The target is a bacterial toxin of the RelE/ParE family, from a type II toxin-antitoxin system.

Target sequence: MTYKIEILPSAWEDLKKIQDYYMIQFDLQTAKKVSNGIMNTIERLEDFPDSGSMTPDDWLNEQGYRMVISKKHVAIYRKIEDAIYIYHIADTQREYTKLFY

Starting antibody Fv, with its heavy (H:) and light (L:) chains each numbered sequentially: VH: QVQLVQSGAEVKKPGASVKVSCKASGYTFTFYGINWVRQAPGQGLEWMGEILALNGETYYDEKFQGRVTMTRDTSISTAYMELSRLRSDDTAVYYCARRGDNGDFTFLYWGQGTTVTVSS VL: DIQMTQSPSFLSASVGDRVTITCRASQSIGLQLAWYQQKPEKAPKRLIYKISNLDSGVPSRFSGSGSGTEFTLTISSLQPEDFATYYCQQRGLETSTFGQGTKLEIK

Predicted complex (target, then binder):
Amino acid sequence: MTYKIEILPSAWEDLKKIQDYYMIQFDLQTAKKVSNGIMNTIERLEDFPDSGSMTPDDWLNEQGYRMVISKKHVAIYRKIEDAIYIYHIADTQREYTKLFY
Amino acid sequence: QVQLVQSGAEVKKPGASVKVSCKASGYTFTFYGINWVRQAPGQGLEWMGEILALNGETYYDEKFQGRVTMTRDTSISTAYMELSRLRSDDTAVYYCARRGDNGDFTFLYWGQGTTVTVSS
Amino acid sequence: DIQMTQSPSFLSASVGDRVTITCRASQSIGLQLAWYQQKPEKAPKRLIYKISNLDSGVPSRFSGSGSGTEFTLTISSLQPEDFATYYCQQRGLETSTFGQGTKLEIK
């Protein structure tokens, strides 16, 4: 069964901020490499929806949130029925679970 | 209060391997990579590579590709750097380092250094 | 691969002097440029990150500037404790390169 990926507006905004950040700190090519890596990681969830890890936050885990990692970034998602919802994309340096509170 | 504490000095013969440890404290270990930098006597700083603590992914400088292996153990917040097939010109002080906060990618926190001497 | 070249390699100066150290990149780089001070048998200490931001506890006589391929560290009034070796560092996302160093000696 292939799951539908739904990138929520919050996650699109997160991705745009990440792209803009890496373009300024480094260059456009770096920003594209980072965003493509994140998108490829998210897209694998279509076929492997349960491949994500537990978050460091027990309550989020109990609510069904999981995370997948693309190098220095995490995408935090939840599987609901036959769709996967991407809620946030964040730098691993950040306290990313606090984005939900 | 971020602290990086490294293992003690090593004396090795050419052809051997060395494994240096770097124990981190004062922050969430999985949120940052650990970088390794070496300095031969009287020489400058040389970046060797980085390991991402969260997923174990590594980036090695070309000079060390094939000889360096970086690992970590998240249960004890410790990173390791192993350099194989040692040569006399691998004699150096080896540092671990961590980037700064707020998207600052250069190295704010440094370990105390580990002297590795390679001699016959 | 990006190369970082510092000049001068050695600098002799007196207490109170204004000192400038230059670092040139082989190609244009973004904002991830830092400066370090290292004293004998000590780990490097970062002074400046992202070109011009002073780290906490670093005296205000230190400043950084530059863009593109050319960057400078300036010490406005040299103090006895400033005699050390200085390094610039460029940081890419998956790579890093240090300059070869500038040894600052007392005249």
């Amino acid at each position: 069964m292939t799951y539908k990926i739904e990138i929520l507006p919050s996650a699109w905004e997160d991705l745009k901020k990440i792209q803009d950040y890496y373009m300024i700190q480094f260059d456009l090519q770096t920003a594209k490499k980072v965003s493509n890596g994140i998108m490829n990681t998210i897209e694998r969830l279509e076929d492997f929806p349960d491949s994500g890890s537990m978050t460091p936050d027990d309550w989020l885990n109990e609510q069904g949130y999981r995370m997948v990692i693309s190098k220095k970034h995490v995408a935090i998602y939840r599987k609901i029925e036959d769709a996967i919802y991407i809620y946030h994309i964040a730098d691993t340096q950040r306290e990313y679970t606090k984005l939900f509170y | 209060q971020v602290q990086l504490v490294q293992s003690g000095a090593e004396v090795k013969k050419p052809g051997a391997s060395v494994k240096v440890s770097c124990k981190a404290s004062g922050y969430t270990f999985t949120f940052y990579g650990i970088n390794w930098v070496r300095q031969a006597p009287g020489q400058g700083l040389e970046w060797m590579g980085e390991i991402l603590a969260l997923n174990g992914e590594t980036y090695y400088d070309e000079k060390f590709q094939g000889r360096v292996t970086m690992t970590r153990d998240t249960s004890i917040s410790t990173a390791y750097m192993e350099l194989s097939r040692l040569r006399s010109d691998d004699t150096a002080v080896y540092y671990c380092a961590r980037r700064g906060d707020n998207g600052d990618f250069t190295f704010l926190y440094w370990g105390q250094g580990t002297t590795v001497t390679v001699s016959s | 691969d990006i190369q970082m070249t510092q000049s001068p390699s050695f600098l002799s100066a007196s207490v109170g002097d204004r000192v400038t150290i230059t670092c040139r990149a082989s190609q244009s780089i973004g904002l991830q440029l830092a400066w370090y001070q290292q004293k004998p048998e000590k780990a490097p200490k970062r002074l400046i990150y992202k070109i011009s931001n002073l780290d906490s506890g670093v005296p205000s006589r230190f400043s950084g500037s530059g863009s593109g391929t050319e960057f400078t560290l300036t010490i406005s009034s040299l103090q006895p404790e400033d005699f050390a070796t200085y390094y610039c560092q460029q940081r890419g996302l998956e790579t890093s390169t240090f300059g070869q160093g500038t040894k600052l000696e007392i005249k």

Every structure and binding outcome described here comes from computation, and none has been measured in an experiment.

Q: H:F31, in CDR-H1, rests against target Q93 and E95. Does H:F31L improve predicted binding?

A: No, it is about the same, so the starting design remains the running best. Leucine keeps the contact with target Q93 and gives up E95, which suggests that the ring's reach to E95 is worth little.

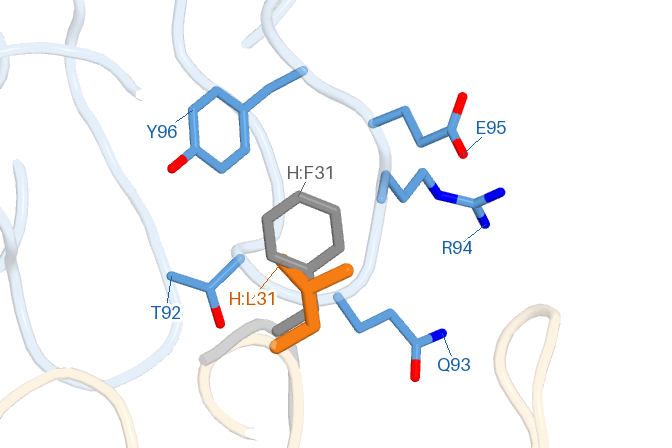
H:F31L near target T92, Q93 and E95, with the old side chain in gray, the new one in orange and target residues in blue. Here and below, any dashes link polar atoms that lie close in one sampled model; the text goes by what most predictions agree on, which may be fewer bonds.

Q: H:G103, in CDR-H3, hydrogen bonds through its backbone to target Y21. Is the H:G103L design expected to bind more tightly than the running best?

A: No, it is predicted to bind far less tightly, and the mutation is dropped. The complex can no longer be modelled reliably, so there are no new contacts to read. Glycine fits tight spaces and adopts backbone angles that other residues resist, and this loop may need either ability.

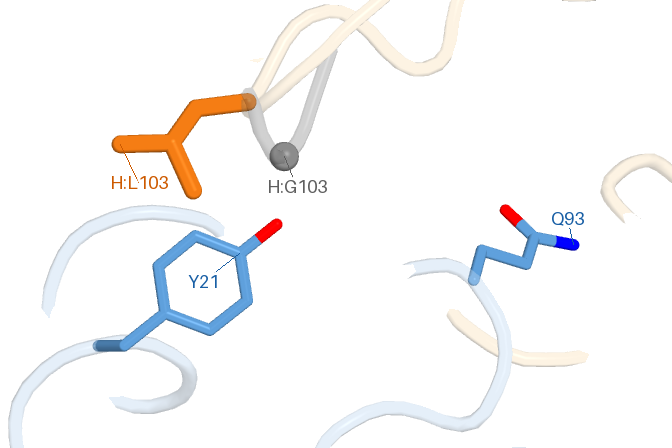
H:G103L with target Y21 and Q93.

Q: L:L93, in CDR-L3, touches target Y22, T30 and K72, and its backbone hydrogen bonds to that lysine. Tighter or looser binding after L:L93R?

A: Much looser, by the prediction, so leucine stays. No trustworthy binding arrangement emerges. A plausible cause is that arginine brings a positive charge to a spot suited to nonpolar packing, right beside the positive target K72.

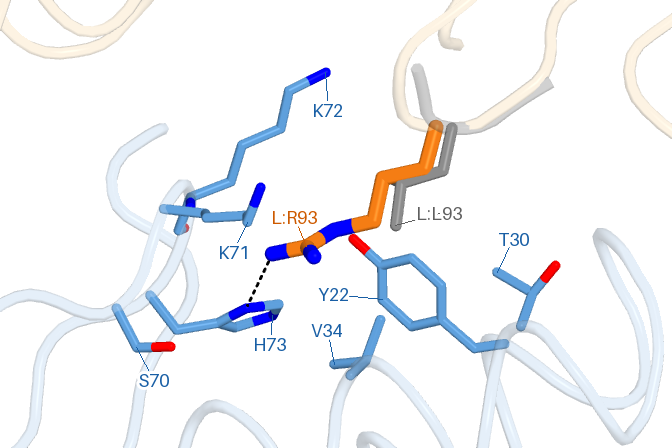
L:L93R among target Y22, T30, V34 and K72.

Q: H:N55, in CDR-H2, lies against target I69. Gain, loss or no change from H:N55S?

A: A large predicted gain, and this design becomes the running best. The smaller serine only grazes target I69. Elsewhere, H:Y59 loses contact with target K71, while L:K50 gains a hydrogen bond to target Y21. The local contacts do not explain so large a gain, though removing a polar amide from beside a hydrophobic isoleucine may let the whole antibody settle more favorably.

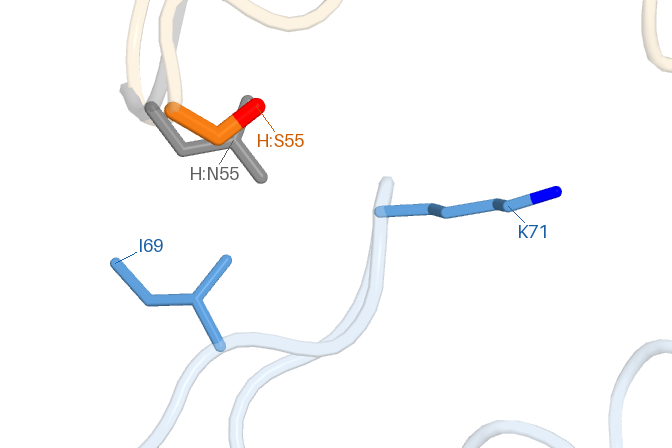
H:N55S beside target I69 and K71.

Q: H:E57, also in CDR-H2, now just brushes target K71. Does H:E57W leave affinity intact?

A: No, predicted affinity drops, and glutamate is kept. Tryptophan does lie against target K71, but contacts shift across the interface. Among the changes, H:Y32 gains a hydrogen bond to target Q93, while H:F31 loses its backbone bond to target T92. The added packing probably fails to make up for removing a negative charge near a lysine.

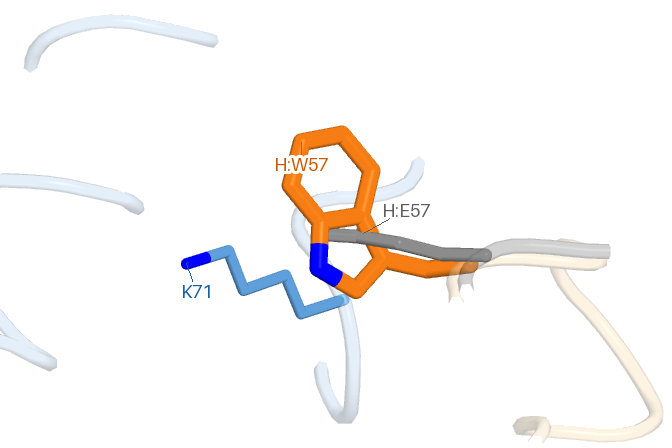
H:E57W next to target K71.

Q: In the running best, H:F31 contacts target T92, Q93 and Y96, with a backbone hydrogen bond to T92. How does the H:F31W design compare in affinity?

A: It is predicted to fall short, and the running best stands. Tryptophan keeps the backbone bond and still touches target T92 and Q93, but trades Y96 for R94 and E95. Those charged neighbors may be poorer partners for a big ring than the tyrosine is. Touching more of the target need not mean fitting it better.

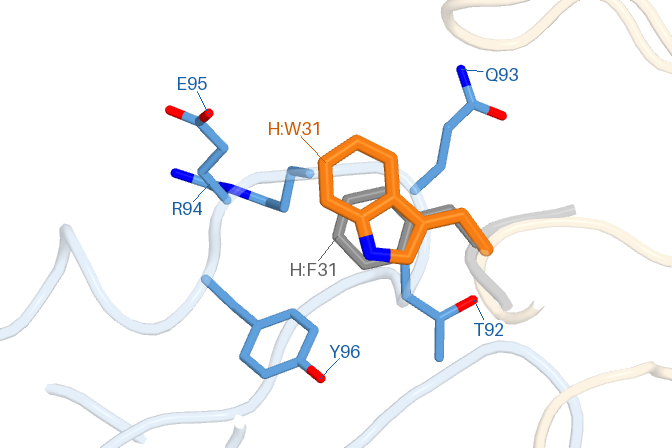
H:F31W along the target stretch from T92 to Y96.

Q: H:L52, in CDR-H2, leans on target K71 and K72. Is H:L52E an improvement in binding?

A: No, it is a predicted regression and is set aside. The new glutamate forms a salt bridge with target K72, but H:E50 loses its own bridge to that lysine, and the leucine's packing is gone. H:F31 also lets go of target T92, although L:G30 gains a backbone hydrogen bond to target F26. The design seems to swap salt bridge partners while paying for it in nonpolar contact.

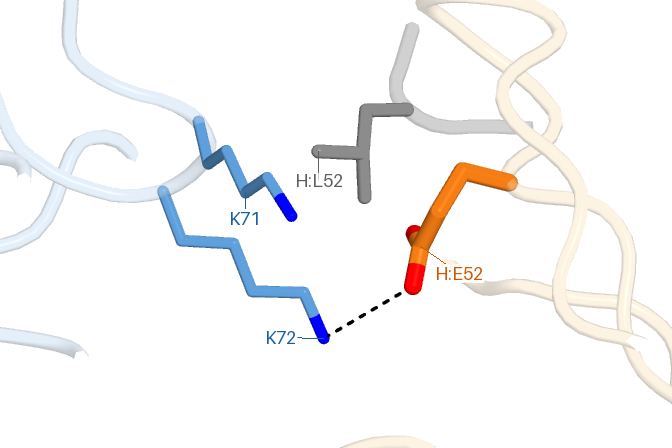
H:L52E with target K71 and K72.

Q: H:Y32, in CDR-H1, sits against target Q93. Does the H:Y32L design bind more tightly than the running best does?

A: No, the computed binding is less tight, so tyrosine remains. Leucine still reaches target Q93, but the hydrogen bond from L:K50 to target Y21 disappears. A flat ring may support the glutamine, and the antibody's overall position, better than a branched side chain does.

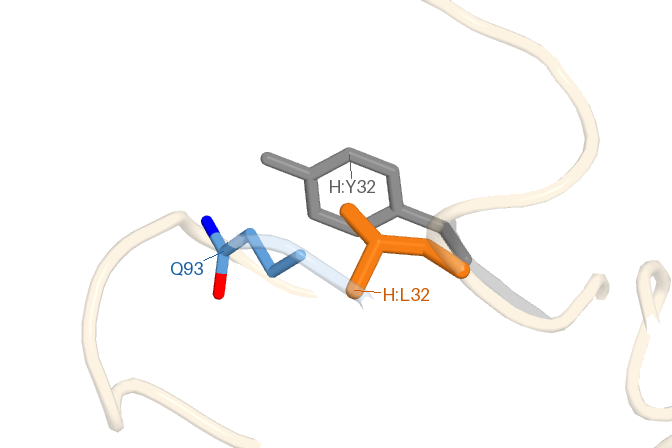
H:Y32L beside target Q93.

Q: L:L93 now contacts target Y22 and T30, with its backbone still bonded to target K72. Tighter or looser binding after L:L93W?

A: Neither, really: predicted binding is about level, and the running best is unchanged. Tryptophan keeps those interactions and spreads onto target F26, V34, K72 and H73. Taken with the arginine result, this suggests that the site accepts bulk but not positive charge. The contacts do not reveal why the extra packing brings no benefit.

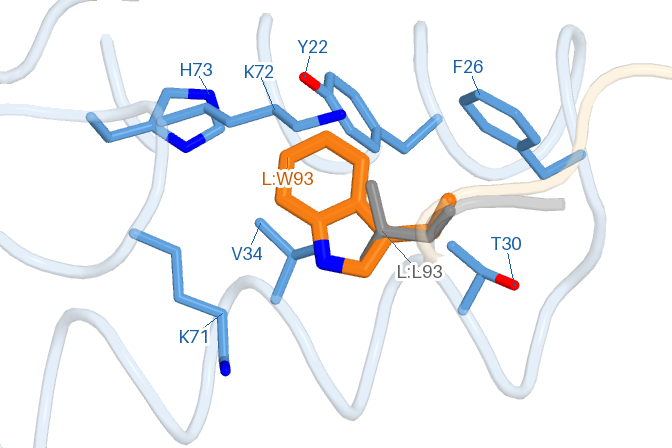
L:L93W among target Y22, F26, T30, V34, K72 and H73.

Q: H:F31 lies along target T92, Q93 and Y96, and its backbone bonds to T92. Gain, loss or no change from H:F31V?

A: A large predicted loss, and the mutation is discarded. Valine touches only target Q93. The backbone bond to target T92 is gone, as is the bond between L:K50 and target Y21. Valine is short and branches right next to the backbone, unlike leucine or tryptophan, so it may both lose reach and disturb the loop's shape.

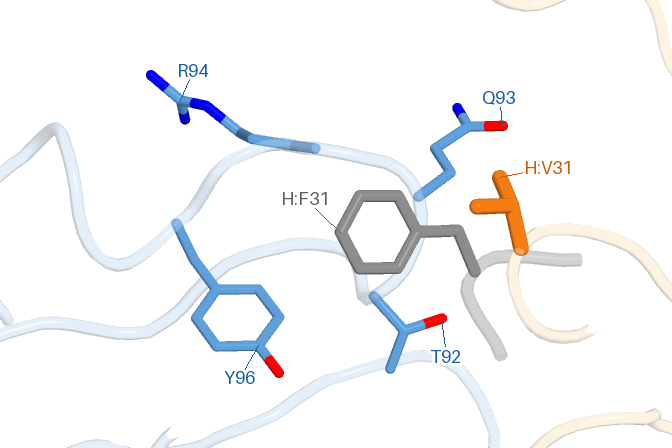
H:F31V near target T92, Q93 and Y96.

Q: L:E94, in CDR-L3, forms salt bridges with target K33 and K71. Does L:E94D leave affinity intact?

A: No, modelled affinity falls, so glutamate stays. Aspartate holds target K33 but loses K71. H:Y59 picks up contact with that lysine, and L:K50 loses its bond to target Y21. The charge is the same but the side chain is a carbon shorter, so length is probably what lets glutamate span the lysines.

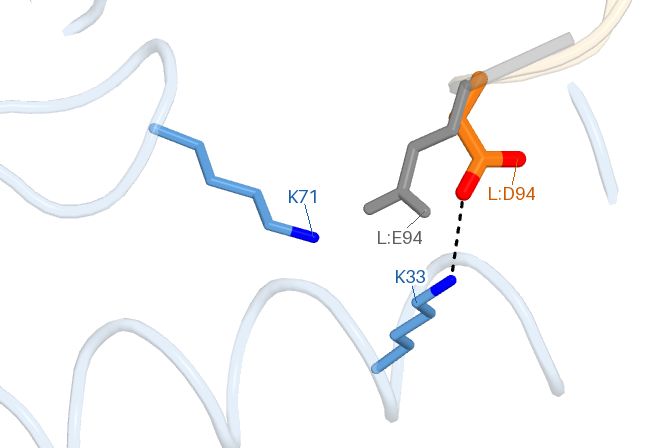
L:E94D with target K33 and K71.

Q: L:L31, in CDR-L1, nestles against target I24 and Q25 and shares a backbone-to-backbone hydrogen bond with Q25. How does the L:L31I design compare with the running best?

A: It falls far short in predicted affinity and is not kept. Isoleucine preserves the interactions with target Q25 but loses I24. H:F105 gains contact with target Y21, yet the hydrogen bonds from H:F31 to target T92 and from L:K50 to target Y21 vanish. Moving the branch closer to the backbone may spoil the fit on this target helix and shift the antibody.

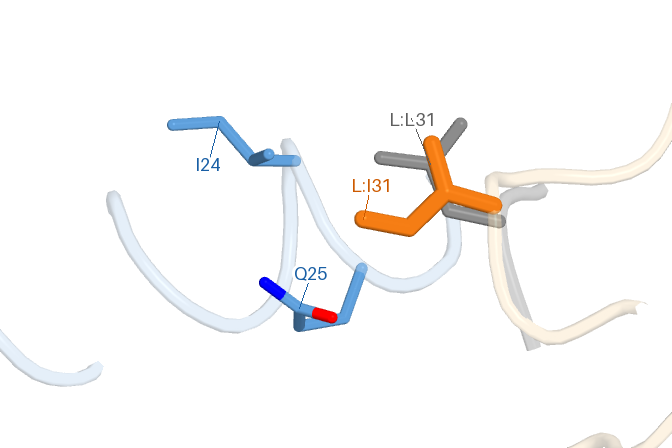
L:L31I beside target I24 and Q25.

Q: H:E57 makes only glancing contact with target K71. Does H:E57D represent an improvement?

A: No, it is a large predicted regression, and the running best holds. Aspartate also just skims target K71, while at target Y21, H:F105 gains contact and L:K50 loses its hydrogen bond. These changes hardly account for the size of the drop. Since tryptophan also fares worse here, glutamate's length and charge may both matter.

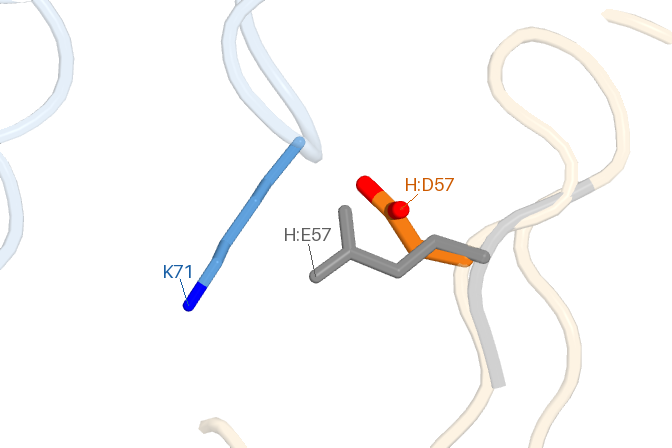
H:E57D next to target K71.

Q: L:L31 covers target I24 and Q25 and bonds to the backbone of Q25. Does the L:L31T design bind more tightly than the running best?

A: No, it is expected to bind far less tightly, and leucine is retained. The modelled complex is too uncertain to assign contacts. Threonine branches next to the backbone, as isoleucine does, and is smaller and more polar as well. Both results point to a need for leucine's shape and nonpolar reach.

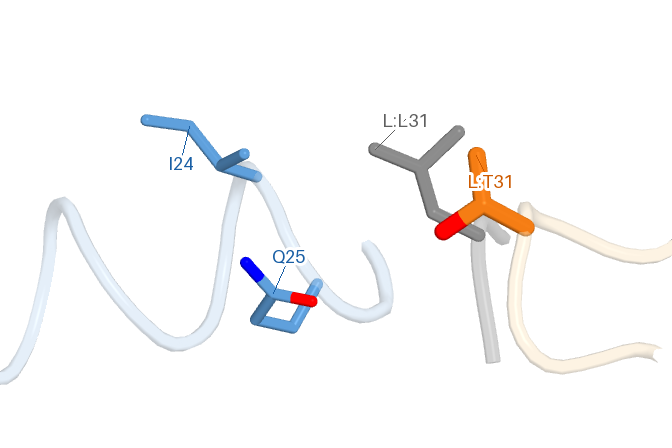
L:L31T with target I24 and Q25.

Q: H:L54, in CDR-H2, presses on target I69. Tighter or looser binding after H:L54V?

A: Looser, as computed, so the mutation is left behind. Valine still contacts target I69, so the contacts alone offer no explanation. The shorter side chain may simply cover this hydrophobic strand residue less snugly.

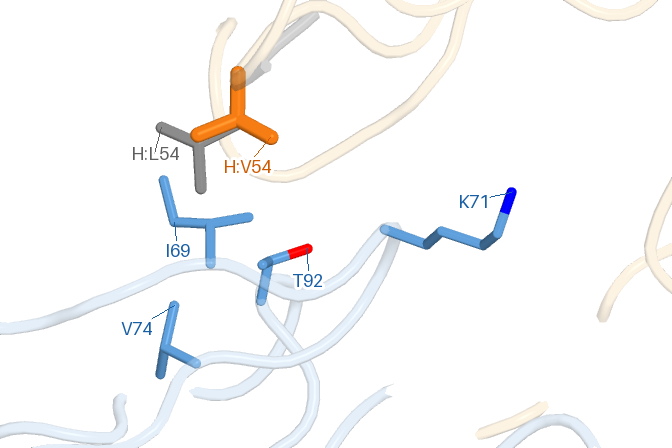
H:L54V near target I69, K71, V74 and T92.

Q: H:F31 meets target T92, Q93 and Y96, hydrogen bonding to T92 through its backbone. Gain, loss or no change from H:F31N?

A: A predicted gain, and H:F31N joins H:N55S in the running best. Asparagine gives up target Y96 but keeps the other interactions. Its side chain adds a hydrogen bond to the backbone of target T92, and its backbone pairs with that of target Q93. Phenylalanine, leucine, tryptophan and valine offer only packing from their side chains here, and this target loop appears to prefer a compact polar partner for its backbone.

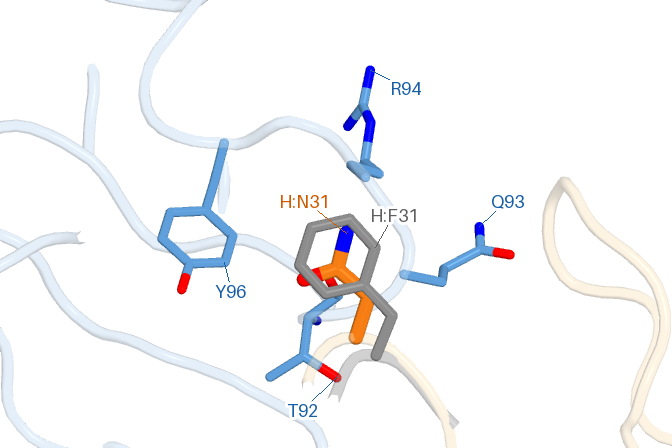
H:F31N beside target T92, Q93, R94 and Y96.

Q: H:R99, in CDR-H3, forms a salt bridge with target D91, and both touches and hydrogen bonds to target Q93. Does H:R99S leave affinity intact?

A: No, predicted affinity actually increases, and this design becomes the running best. Serine scarcely reaches target Q93, and the backbone bonds from H:N31 to target Q93 and from L:L93 to target K72 are lost too. H:F105, however, now rests on target K72. In the starting design the arginine sits close to that lysine, so relief from crowding or charge repulsion may outweigh the lost bonds.

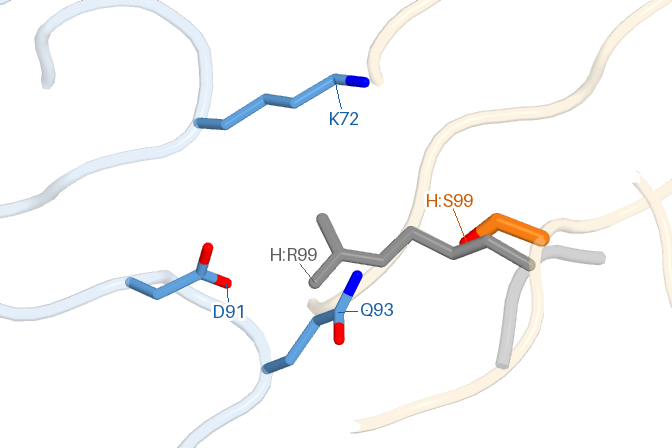
H:R99S with target K72, D91 and Q93.

Q: H:L54 still lies against target I69. How does the H:L54D design compare with the running best in affinity?

A: It is predicted to fall short and is not carried forward. Aspartate makes only faint contact with target I69, and nearby H:L52 loses its hold on target K72. As with valine, the likely problem is poorer coverage of a hydrophobic spot, here with a charge added.

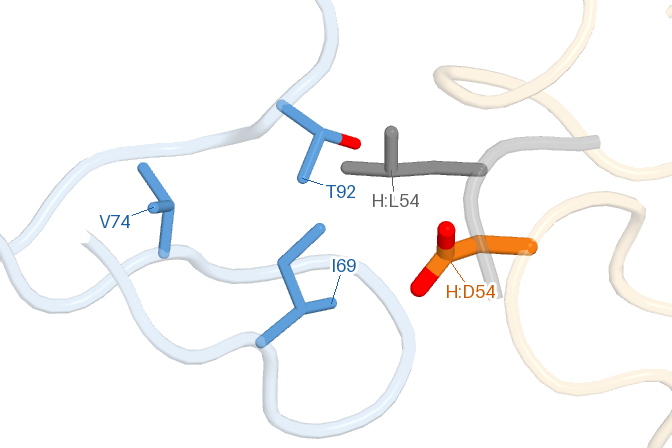
H:L54D near target I69, V74 and T92.

The best design overall is H:F31N + H:N55S + H:R99S. It is predicted to bind far better than the starting antibody, and its interface is modelled with confidence.

Final sequence: VH: QVQLVQSGAEVKKPGASVKVSCKASGYTFTNYGINWVRQAPGQGLEWMGEILALSGETYYDEKFQGRVTMTRDTSISTAYMELSRLRSDDTAVYYCARSGDNGDFTFLYWGQGTTVTVSS VL: DIQMTQSPSFLSASVGDRVTITCRASQSIGLQLAWYQQKPEKAPKRLIYKISNLDSGVPSRFSGSGSGTEFTLTISSLQPEDFATYYCQQRGLETSTFGQGTKLEIK

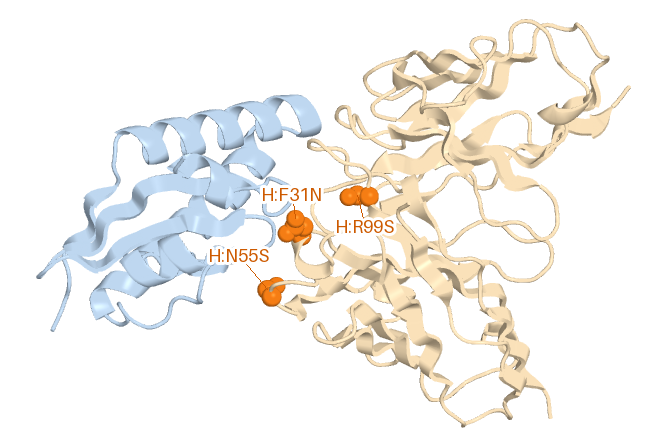
The whole final complex, with the target in pale blue, the binder in pale orange and the side chains of H:F31N + H:N55S + H:R99S as orange spheres.

On the target's helical surface, the predictions favor well-shaped nonpolar side chains: L:L31 on target I24 and Q25, L:L93 on target Y22, T30 and V34, and H:F105 on target Y22 and F26. Tryptophan is tolerated in place of L:L93, but arginine is not, and L:L31 accepts neither isoleucine nor threonine. Hydrogen bonds complete this side, with L:Q32 reaching target Q25, and L:K50 and the backbone of H:G103 reaching target Y21. That glycine is best left alone. The L:K50 bond disappears in several weaker designs, though it may be a sign of good seating more than a cause.

Around target K33, K71 and K72, the predictions favor glutamates at H:E50, H:E57 and L:E94, with H:L52 supplying nonpolar contact. Shortening H:E57 or L:E94 to aspartate is costly, as is putting tryptophan in place of H:E57 or another acid in place of H:L52. A small serine beats the bulky, positive H:R99. At target I69, the preferred arrangement is the hydrophobic H:L54 beside the small H:S55.

At the target loop holding T92 and Q93, the predictions favor a hydrogen-bonding amide at H:N31, where valine and tryptophan are best avoided, and a ring at H:Y32. Across the site, none of the larger side chains tried improves predicted binding. The gains come from smaller polar residues at selected positions, with the interface's leucines and glutamates left in place.